# Antibody Fv replacements against a DUF192 protein

The target is a DUF192 domain-containing protein from Bdellovibrionales.

Target sequence (residues cited without a prefix): MKQMWNKTQNTVLVPHLEVATAFVDRGVGLLKRASLNEQEGLWINPCNSIHTFFMKFSIDCIFVTKDLVVDDLVENVAPWKVVFPRWRSRSVIELPSGSIRKSNVKKGDQLNVVS

Starting Fv (heavy chain H: and light chain L:, each numbered sequentially): VH: QVQLQQSGPGLVKPSGTLSLTCAVSGASISGGAHHSWVRQSPGRGLEWIGGIENDDYSKYSPSLKSRVTMSVDQPKNQFSLHLTSVTAADTAVYYCARQDDIYFYWGQGTLVTVSS VL: DIQLTQSPSSLSVSVGDRVTITCRASQAIGMGLAWYQQKPGKAPKLLLYAVSKLESGVPSRFSGSGSGTDFTLTISSLQPEDFATYYCQHFLNGYFFGGGTKVEIK

In silico complex, binder last:
């Protein structure tokens, strides 16, 4: 089981981290779901943009660099939206809407994947 | 309503510098959108030249990267294109564009001719 | 980078014809494909996004389909106002346009 750790804040950002590593995986995992529970998150790598076409719920997005430093934070992305490329980012973490606010994650935080 | 208004000369001498400016109204250039330049020549399609992310990071098409720079004037809510060492192959209609969801907002287009 | 190849590059058709334009991506792009219409002297106008979703105000004679690497724009019964150049565009992980398909009224 993988987790996303916020090393800067010494907290668990995502307790149950799913990993998607292919184009086909990027939206498919969430398209079949009615919701994400608050312990779940999807890390899509490589990826620097997302869309929420055909999704049934809102999400939060955390864009991170190659070194897992938080580059940008996008809260409450509704279905049928595009979050256009963050060119300095190499991957994105999709979380339940409200997760960014609850975790207090900030641009510049150092994240780490923990197995 | 978001509008993009282009300005700049439509004639440039070979080996000179093509310079265009795009003024954005109805939205902030620093508000999380991409601002890009795209060109279109006869018989060729739309070609993305490059863009600016959040007014502080630029990315350029690999084929043009050595000759292109882009800049932002935040107080004027404008962004600009500079393409150096131009040749006849750079003759095209140049568009500025903004994307902030599924929509591209386009400037009116400027025909730039590279000619003696 | 992802390359989009459109075919045909041009076609001559009559009013009422069914028109089919294809767009092939150099690798799978999921649902991040849009179609634009451009008339002479005008900037491109969004027709469809997410492969098959019509933009507001676009006539229902326009439709889109496809998956993986192969995508199609269809005009079920061409109207005089539909002569234009059509572009596919991928807007995830970068900005990529097809080479365009010019549709001329015969």
């Amino acid at each position: 089981m993988k987790q996303m750790w916020n090393k800067t804040q010494n907290t668990v950002l995502v307790p149950h981290l799913e990993v998607a590593t292919a184009f086909v995986d990027r939206g498919v995992g969430l398209l079949k779901r009615a919701s994400l529970n608050e312990q779940e998150g999807l890390w899509i790598n490589p990826c620097n943009s997302i869309h929420t076409f055909f999704m049934k719920f809102s999400i939060d997005c955390i864009f991170v660099t190659k070194d897992l430093v938080v580059d940008d934070l996008v809260e409450n992305v509704a279905p049928w939206k595009v979050v256009f490329p963050r060119w300095r980012s190499r991957s994105v973490i999709e979380l339940p809407s409200g997760s960014i606010r609850k975790s207090n994650v900030k641009k510049g935080d150092q994240l780490n994947v923990v197995s | 309503q978001v509008q993009l208004q282009q300005s700049g000369p439509g004639l440039v001498k070979p080996s000179g510098t093509l310079s265009l400016t795009c003024a954005v109204s109805g939205a902030s250039i620093s508000g999380g959108a991409h601002h890009s330049w795209v060109r279109q020549s006869p018989g060729r399609g739309l070609e993305w030249i490059g863009g600016i992310e959040n007014d502080d990071y630029s990315k350029y098409s690999p084929s043009l990267k050595s000759r292109v720079t882009m800049s932002v004037d935040q107080p004027k809510n404008q962004f600009s294109l500079h393409l150096t060492s131009v040749t006849a192959a750079d003759t095209a209609v140049y568009y500025c564009a903004r994307q902030d969801d599924i929509y591209f907002y386009w400037g009116q287009g400027t025909l730039v001719t590279v000619s003696s | 980078d992802i390359q989009l190849t459109q075919s045909p590059s041009s076609l001559s058709v009559s009013v009422g014809d069914r028109v089919t334009i294809t767009c092939r991506a150099s690798q799978a792009i999921g649902m991040g494909l849009a179609w634009y219409q451009q008339k002479p002297g005008k900037a491109p106008k969004l027709l469809l996004y997410a492969v098959s979703k019509l933009e507001s105000g676009v006539p229902s004679r326009f439709s889109g389909s496809g998956s993986g690497t192969d995508f199609t724009l269809t005009i079920s019964s061409l109207q005089p106002e539909d002569f234009a150049t059509y572009y596919c565009q991928h807007f995830l992980n970068g900005y990529f346009f097809g080479g365009g398909t010019k549709v001329e009224i015969k």

All structures and binding effects described here come from prediction, not measurement.

## The surface from Trp80 to Arg88

The complex with the mutant H:His34Thr/H:Tyr57Ile/H:Asp101Ser is predicted to be much looser than with the starting Fv, the initial baseline. In the baseline, H:His34 lies against Phe84, Pro85 and Trp87 and hydrogen-bonds to the Pro85 backbone, while H:Tyr57 covers Trp87 and Arg88. H:Asp101 forms a salt bridge with Lys81 and a hydrogen bond to the Val82 backbone. The replacements remove rings and a charge, but the mutant cannot be placed reliably, and none can be blamed individually.

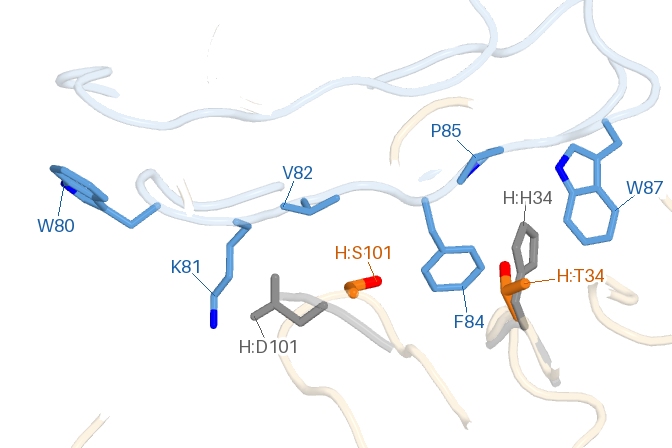
H:Asp101Ser and H:His34Thr laid onto the baseline pose, with old side chains gray, new ones orange and target residues, including Lys81, Phe84 and Trp87, blue. Only one of the repeated predictions is pictured each time, with dashes for its possible hydrogen bonds; the text follows the consensus of the predictions, so the two can differ.

Mutant H:Glu53Asp/H:Gln99Tyr/L:Lys53Arg is modelled as an improved binder and becomes the baseline. The shorter H:Asp53 keeps its contact and hydrogen bond with Trp87 while withdrawing from Arg86 and the like-charged Asp71, although H:Asp55 now approaches that acid. H:Tyr99 rests against Phe84, which glutamine only grazed, and L:Arg53 meets Trp80 as lysine did. Elsewhere, H:Phe104 reaches Phe84, H:Asn54 bonds to Asp72, and H:Ile102 leaves Val82. Better burial of Phe84 may contribute, but the gain belongs to the replacements as a set.

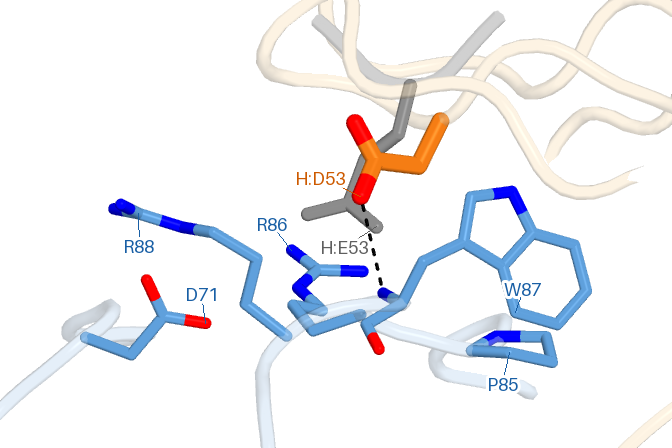
H:Glu53Asp beside target Asp71, Arg86, Trp87 and Arg88.

In predicted binding, L:Tyr95Phe is a large improvement over the baseline and is carried forward. Tyrosine contacts Phe84 and Trp87; phenylalanine keeps both and adds Pro85. Only a hydroxyl is removed, which suggests that a wholly nonpolar ring settles better into this hydrophobic patch. H:Asp53 and H:Asn54 also close against Arg86, and L:Asn93 against Cys47, while H:His34 gives up its hydrogen bond to Pro85.

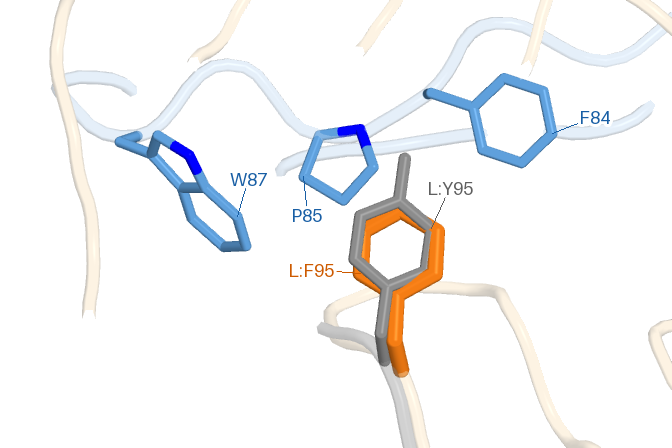
L:Tyr95Phe with target Phe84, Pro85 and Trp87.

## Around Asp72 and Arg86

The complex bearing H:Asn54Tyr is expected to be far looser than the baseline complex. In CDR-H2, asparagine hydrogen-bonds to Asp72 and Arg86. Tyrosine retains the Asp72 bond and adds one to the Asp71 backbone, but lies against Arg86 without bonding to it. The contacts of H:Asp53 with Arg86 and L:Asn93 with Cys47 also disappear. A compact amide probably suits this charged spot better than a bulky ring.

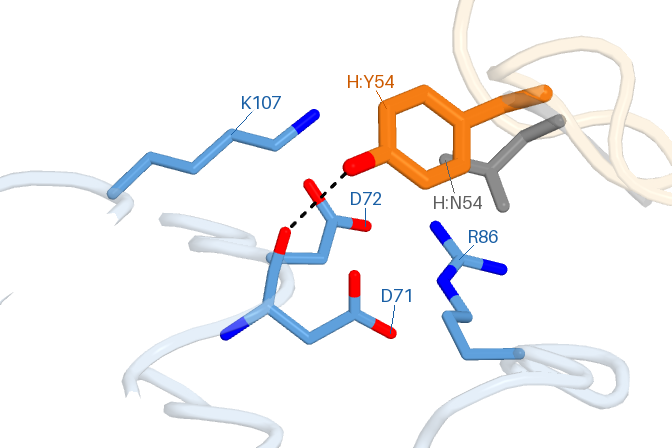
H:Asn54Tyr among target Asp71, Asp72, Arg86 and Lys107.

Mutant H:Asn54Tyr/H:Asp101Leu/L:Ile29Trp behaves in the prediction as a severely compromised binder. It repeats the unfavorable tyrosine, removes the charge that pairs with Lys81, and puts a large indole where L:Ile29 only brushes Phe23. No dependable arrangement emerges. H:Asn54Tyr is costly alone, so the effects of the other replacements remain unknown.

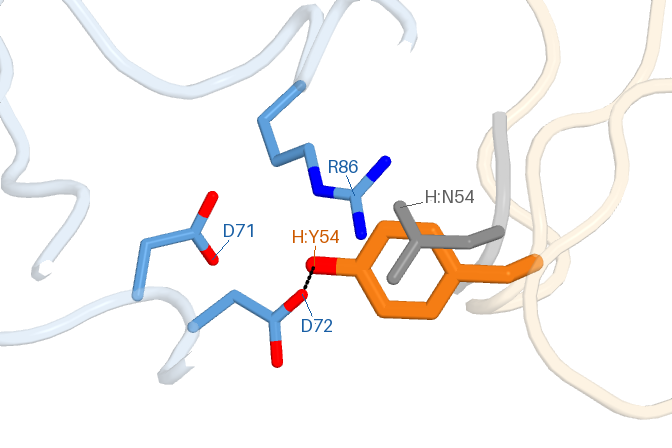
The H:Asn54Tyr site of the combined mutant, with target Asp71, Asp72 and Arg86.

## The hydrophobic patch around Phe84

For computed binding, H:Ser58Glu/H:Phe104Leu/L:Phe95Tyr is a long step backward. Position H:58 stays at the fringe of Trp87 with either side chain. H:Leu104 fails to keep the hold that phenylalanine has on Phe84, and L:Tyr95 retains Trp87 but loses Phe84 and Pro85. Uncovering Phe84 is a plausible cause, consistent with the isolated comparison of tyrosine and phenylalanine at L:95.

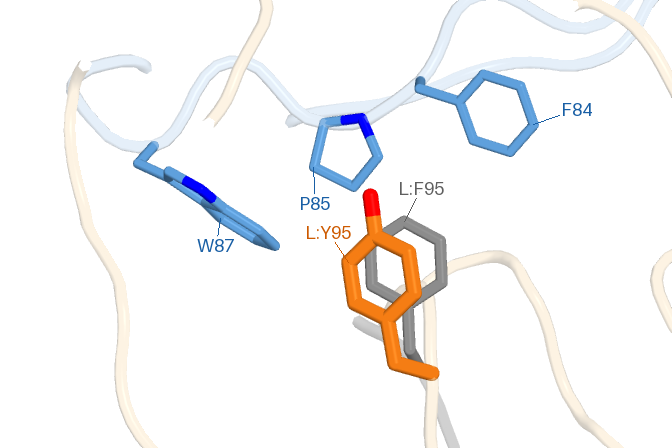
L:Phe95Tyr with target Phe84, Pro85 and Trp87.

With L:Phe91Asp, the modelled complex is much looser than the baseline. The CDR-L3 phenylalanine spans Phe53, Val82 and Phe84, whereas aspartate merely skims Ser49, Val82 and Phe84. The likely penalty combines lost nonpolar contact with the cost of drawing a carboxylate out of water beside hydrophobic side chains. Hydrogen bonds from H:Gly51 to Trp87 and from H:Asn54 to Asp72 are lost too.

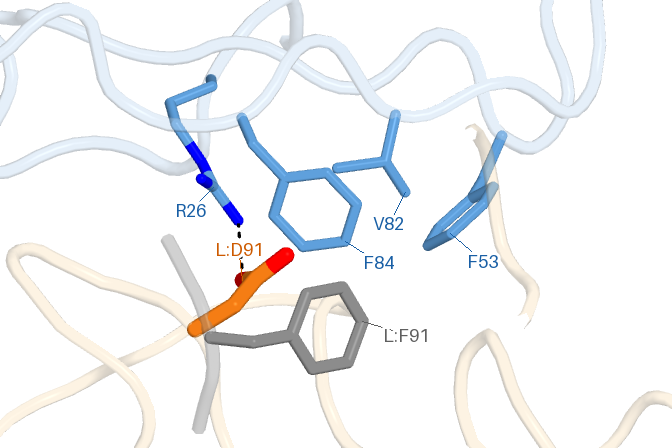
L:Phe91Asp with target Arg26, Phe53, Val82 and Phe84.

## CDR-H2 beside Trp87

Mutant H:Asp53Ala/L:Gly30Thr/L:Phe95Ser is predicted to be a much poorer binder. Alanine cannot reproduce the side-chain hydrogen bond from H:Asp53 to the Trp87 backbone, and serine lacks the ring that covers Phe84, Pro85 and Trp87. L:Gly30 has only a glancing contact with Val24. The mutant's position on the target is uncertain, so these losses are inferred from the baseline and cannot be weighed separately.

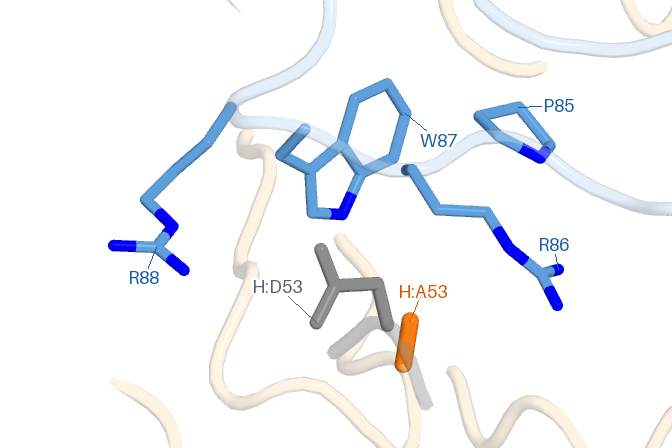
H:Asp53Ala laid onto the baseline pose, beside target Pro85, Arg86, Trp87 and Arg88.

In terms of expected binding, H:Asp53Tyr is a major setback. Aspartate fits against Arg86 and Trp87 while bonding to the latter's backbone; with tyrosine, no trustworthy complex is obtained. Because both glutamate and aspartate make that bond, the site may favor an acid or lack room for a ring.

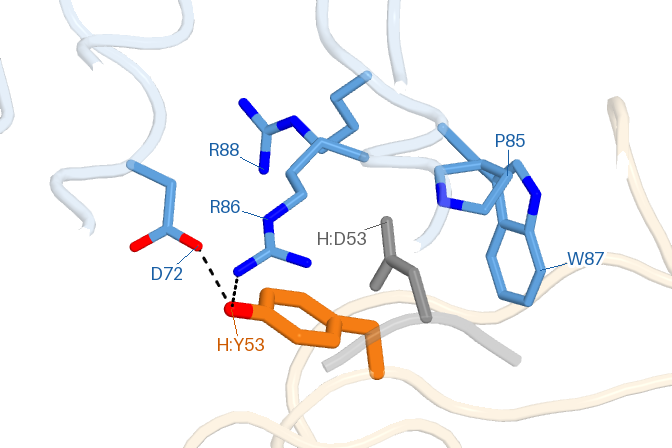
H:Asp53Tyr near target Asp72, Arg86, Trp87 and Arg88.

## The light chain along Cys47 to Phe53

The Fv bearing H:Tyr99Pro/H:Asp101Asn/L:Asn93Arg is computed to form a far looser complex. Proline still meets Phe84, and H:Asn101 still touches Lys81, but the salt bridge and the Val82 hydrogen bond are gone. In the baseline, L:Asn93 sits against Cys47 and hydrogen-bonds to Asn48 and Ser49; arginine keeps only the bond from its own backbone to Ser49. Either polar loss could matter, and a new salt bridge between H:Asp53 and Arg88 does not compensate.

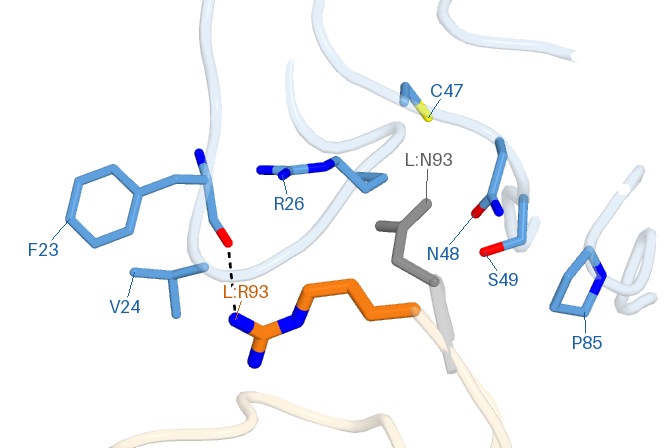
L:Asn93Arg with target residues including Arg26, Cys47, Asn48 and Ser49.

Mutant H:Tyr57Ile/L:Ala50Trp/L:Asn93Leu is modelled as a heavily compromised binder. Nonpolar side chains cannot supply the hydrogen bonds that H:Tyr57 makes to Arg88 or that the L:Asn93 amide makes around Ser49. Tryptophan also adds considerable bulk where L:Ala50 meets Phe53. The resulting structure is too uncertain to show which change dominates.

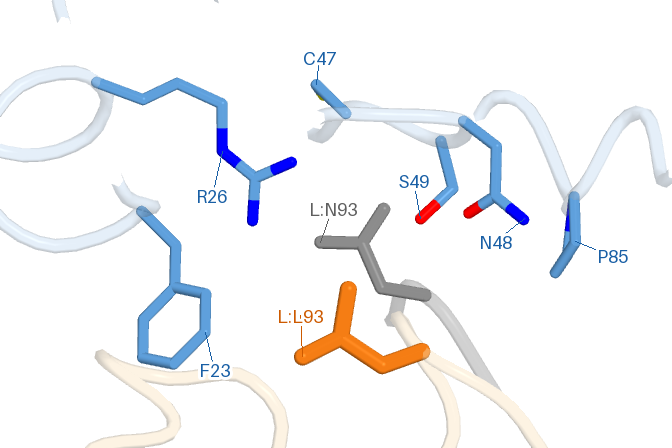
L:Asn93Leu with target residues including Phe23, Cys47, Asn48 and Ser49.

In predicted binding, L:Ala50Val falls far behind the baseline. The alanine methyl in CDR-L2 lies directly against Phe53, which L:Tyr49, L:Phe91 and H:Ile102 also contact. Valine is hydrophobic too, but branched, and may crowd this snug site. That reading also fits the tryptophan-containing mutant, although neither gives a reliable structure in which to check it.

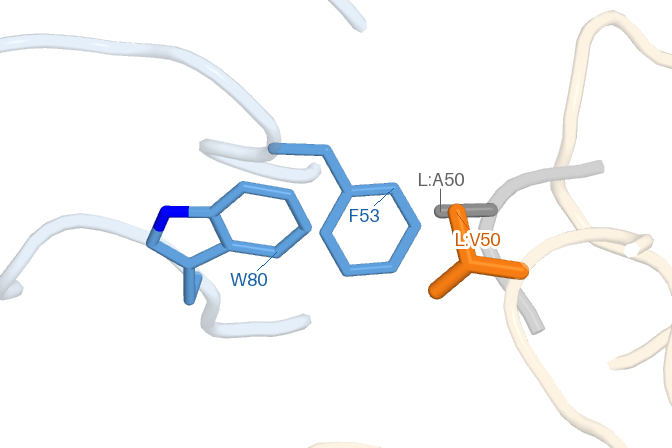
L:Ala50Val beside target Phe53 and Trp80.

## CDR-L3 between the target loops

The complex with L:Gly94Trp is predicted to be much looser than the baseline. Glycine makes only faint contact with Pro85 and Trp87, and tryptophan finds no consistent partner. Meanwhile, L:Asn93 leaves Cys47, H:Asp53 leaves Arg86, and H:Gly51 loses its bond to Trp87. Direct contacts at L:94 explain little; glycine may permit a loop shape that positions its neighbors.

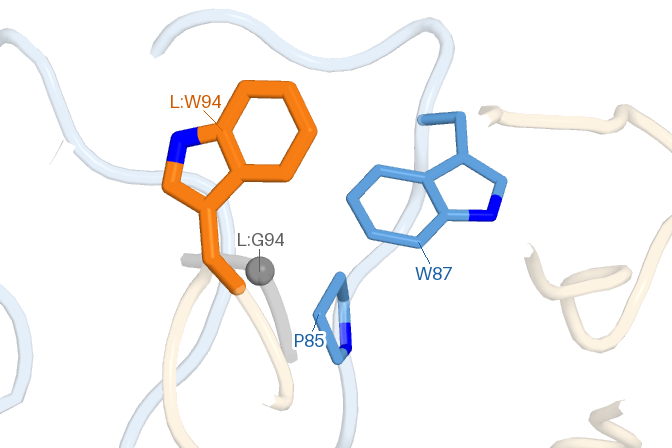
L:Gly94Trp near target Pro85 and Trp87.

Mutant L:Asn93Asp is computed to be a far weaker binder. Aspartate gains a salt bridge with Arg26 but abandons the Cys47 contact and the hydrogen bonds to Asn48 and Ser49. The side chains are similar in size, yet only asparagine's can donate a hydrogen bond. Together with the arginine and leucine mutants, this suggests that the target loop favors a short, neutral amide.

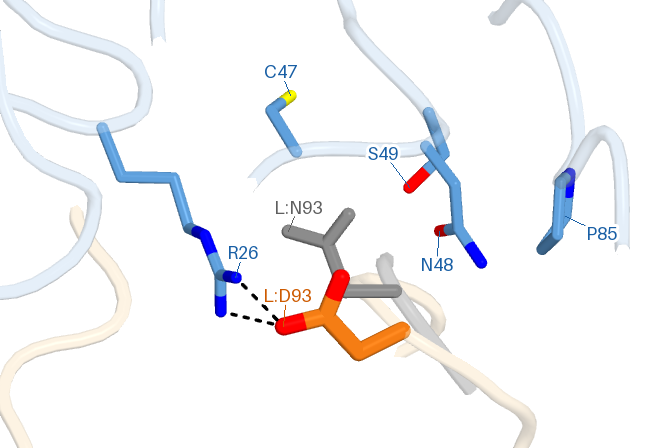
L:Asn93Asp with target Arg26, Cys47, Asn48 and Ser49.

For modelled binding, H:Tyr57Gln/H:Tyr99Asn/L:Phe91Thr is a step backward from the baseline. H:Gln57 preserves the contact and hydrogen bond with Arg88, and H:Asn99 still reaches Phe84. L:Thr91 keeps Val82 but loses Phe53 and Phe84, and H:Phe104 also parts from Phe84. Thinner aromatic cover is a reasonable explanation, as with L:Phe91Asp, though the threonine's share is not isolated.

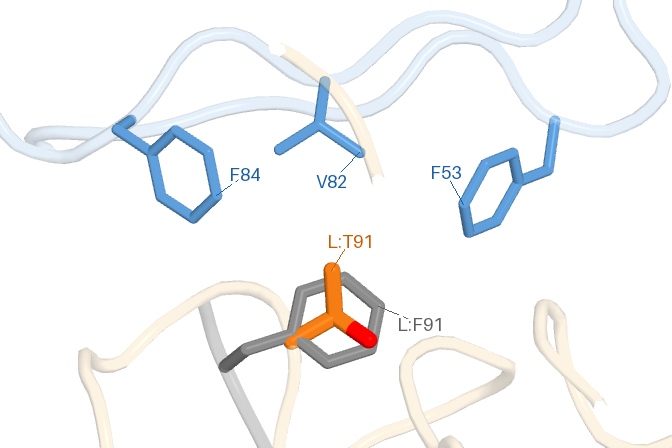
L:Phe91Thr with target Phe53, Val82 and Phe84.

## The whole interface

The best design carries H:Glu53Asp/H:Gln99Tyr/L:Lys53Arg/L:Tyr95Phe. Its interface is modelled with confidence, and it is predicted to bind far better than the starting Fv.

Final sequence: VH: QVQLQQSGPGLVKPSGTLSLTCAVSGASISGGAHHSWVRQSPGRGLEWIGGIDNDDYSKYSPSLKSRVTMSVDQPKNQFSLHLTSVTAADTAVYYCARYDDIYFYWGQGTLVTVSS VL: DIQLTQSPSSLSVSVGDRVTITCRASQAIGMGLAWYQQKPGKAPKLLLYAVSRLESGVPSRFSGSGSGTDFTLTISSLQPEDFATYYCQHFLNGFFFGGGTKVEIK

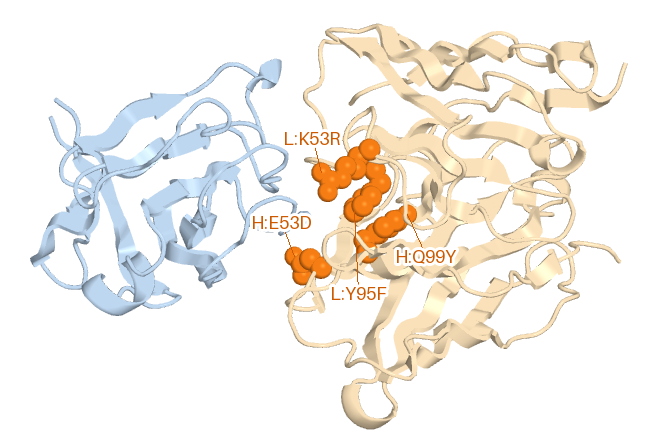
The final complex, with the target pale blue, the binder pale orange and side chains that differ from the start as orange spheres.

The predictions favor aromatic cover over the target's Phe53, Val82, Phe84, Pro85 and Trp87. Phenylalanines at L:91 and L:95 have the clearest support. H:Tyr99, H:Phe104 and H:His34 also surround Phe84, though their evidence comes only from combined replacements.

Around this core, the predictions favor short polar side chains: asparagine at L:93 for Asn48 and Ser49, aspartate at H:53 for the Trp87 backbone, and asparagine at H:54 for Asp72 and Arg86. An acid at H:101 opposite Lys81 also looks worth keeping, although it is never varied alone. Small residues are preferred at L:Ala50 and L:Gly94.

The changes to avoid, by these predictions, are a hydroxyl on the L:95 ring, aspartate at L:91 or L:93, tyrosine at H:53 or H:54, and added bulk at L:50 or L:94. A new salt bridge is not expected to repay the loss of well-placed hydrogen bonds to the target backbone.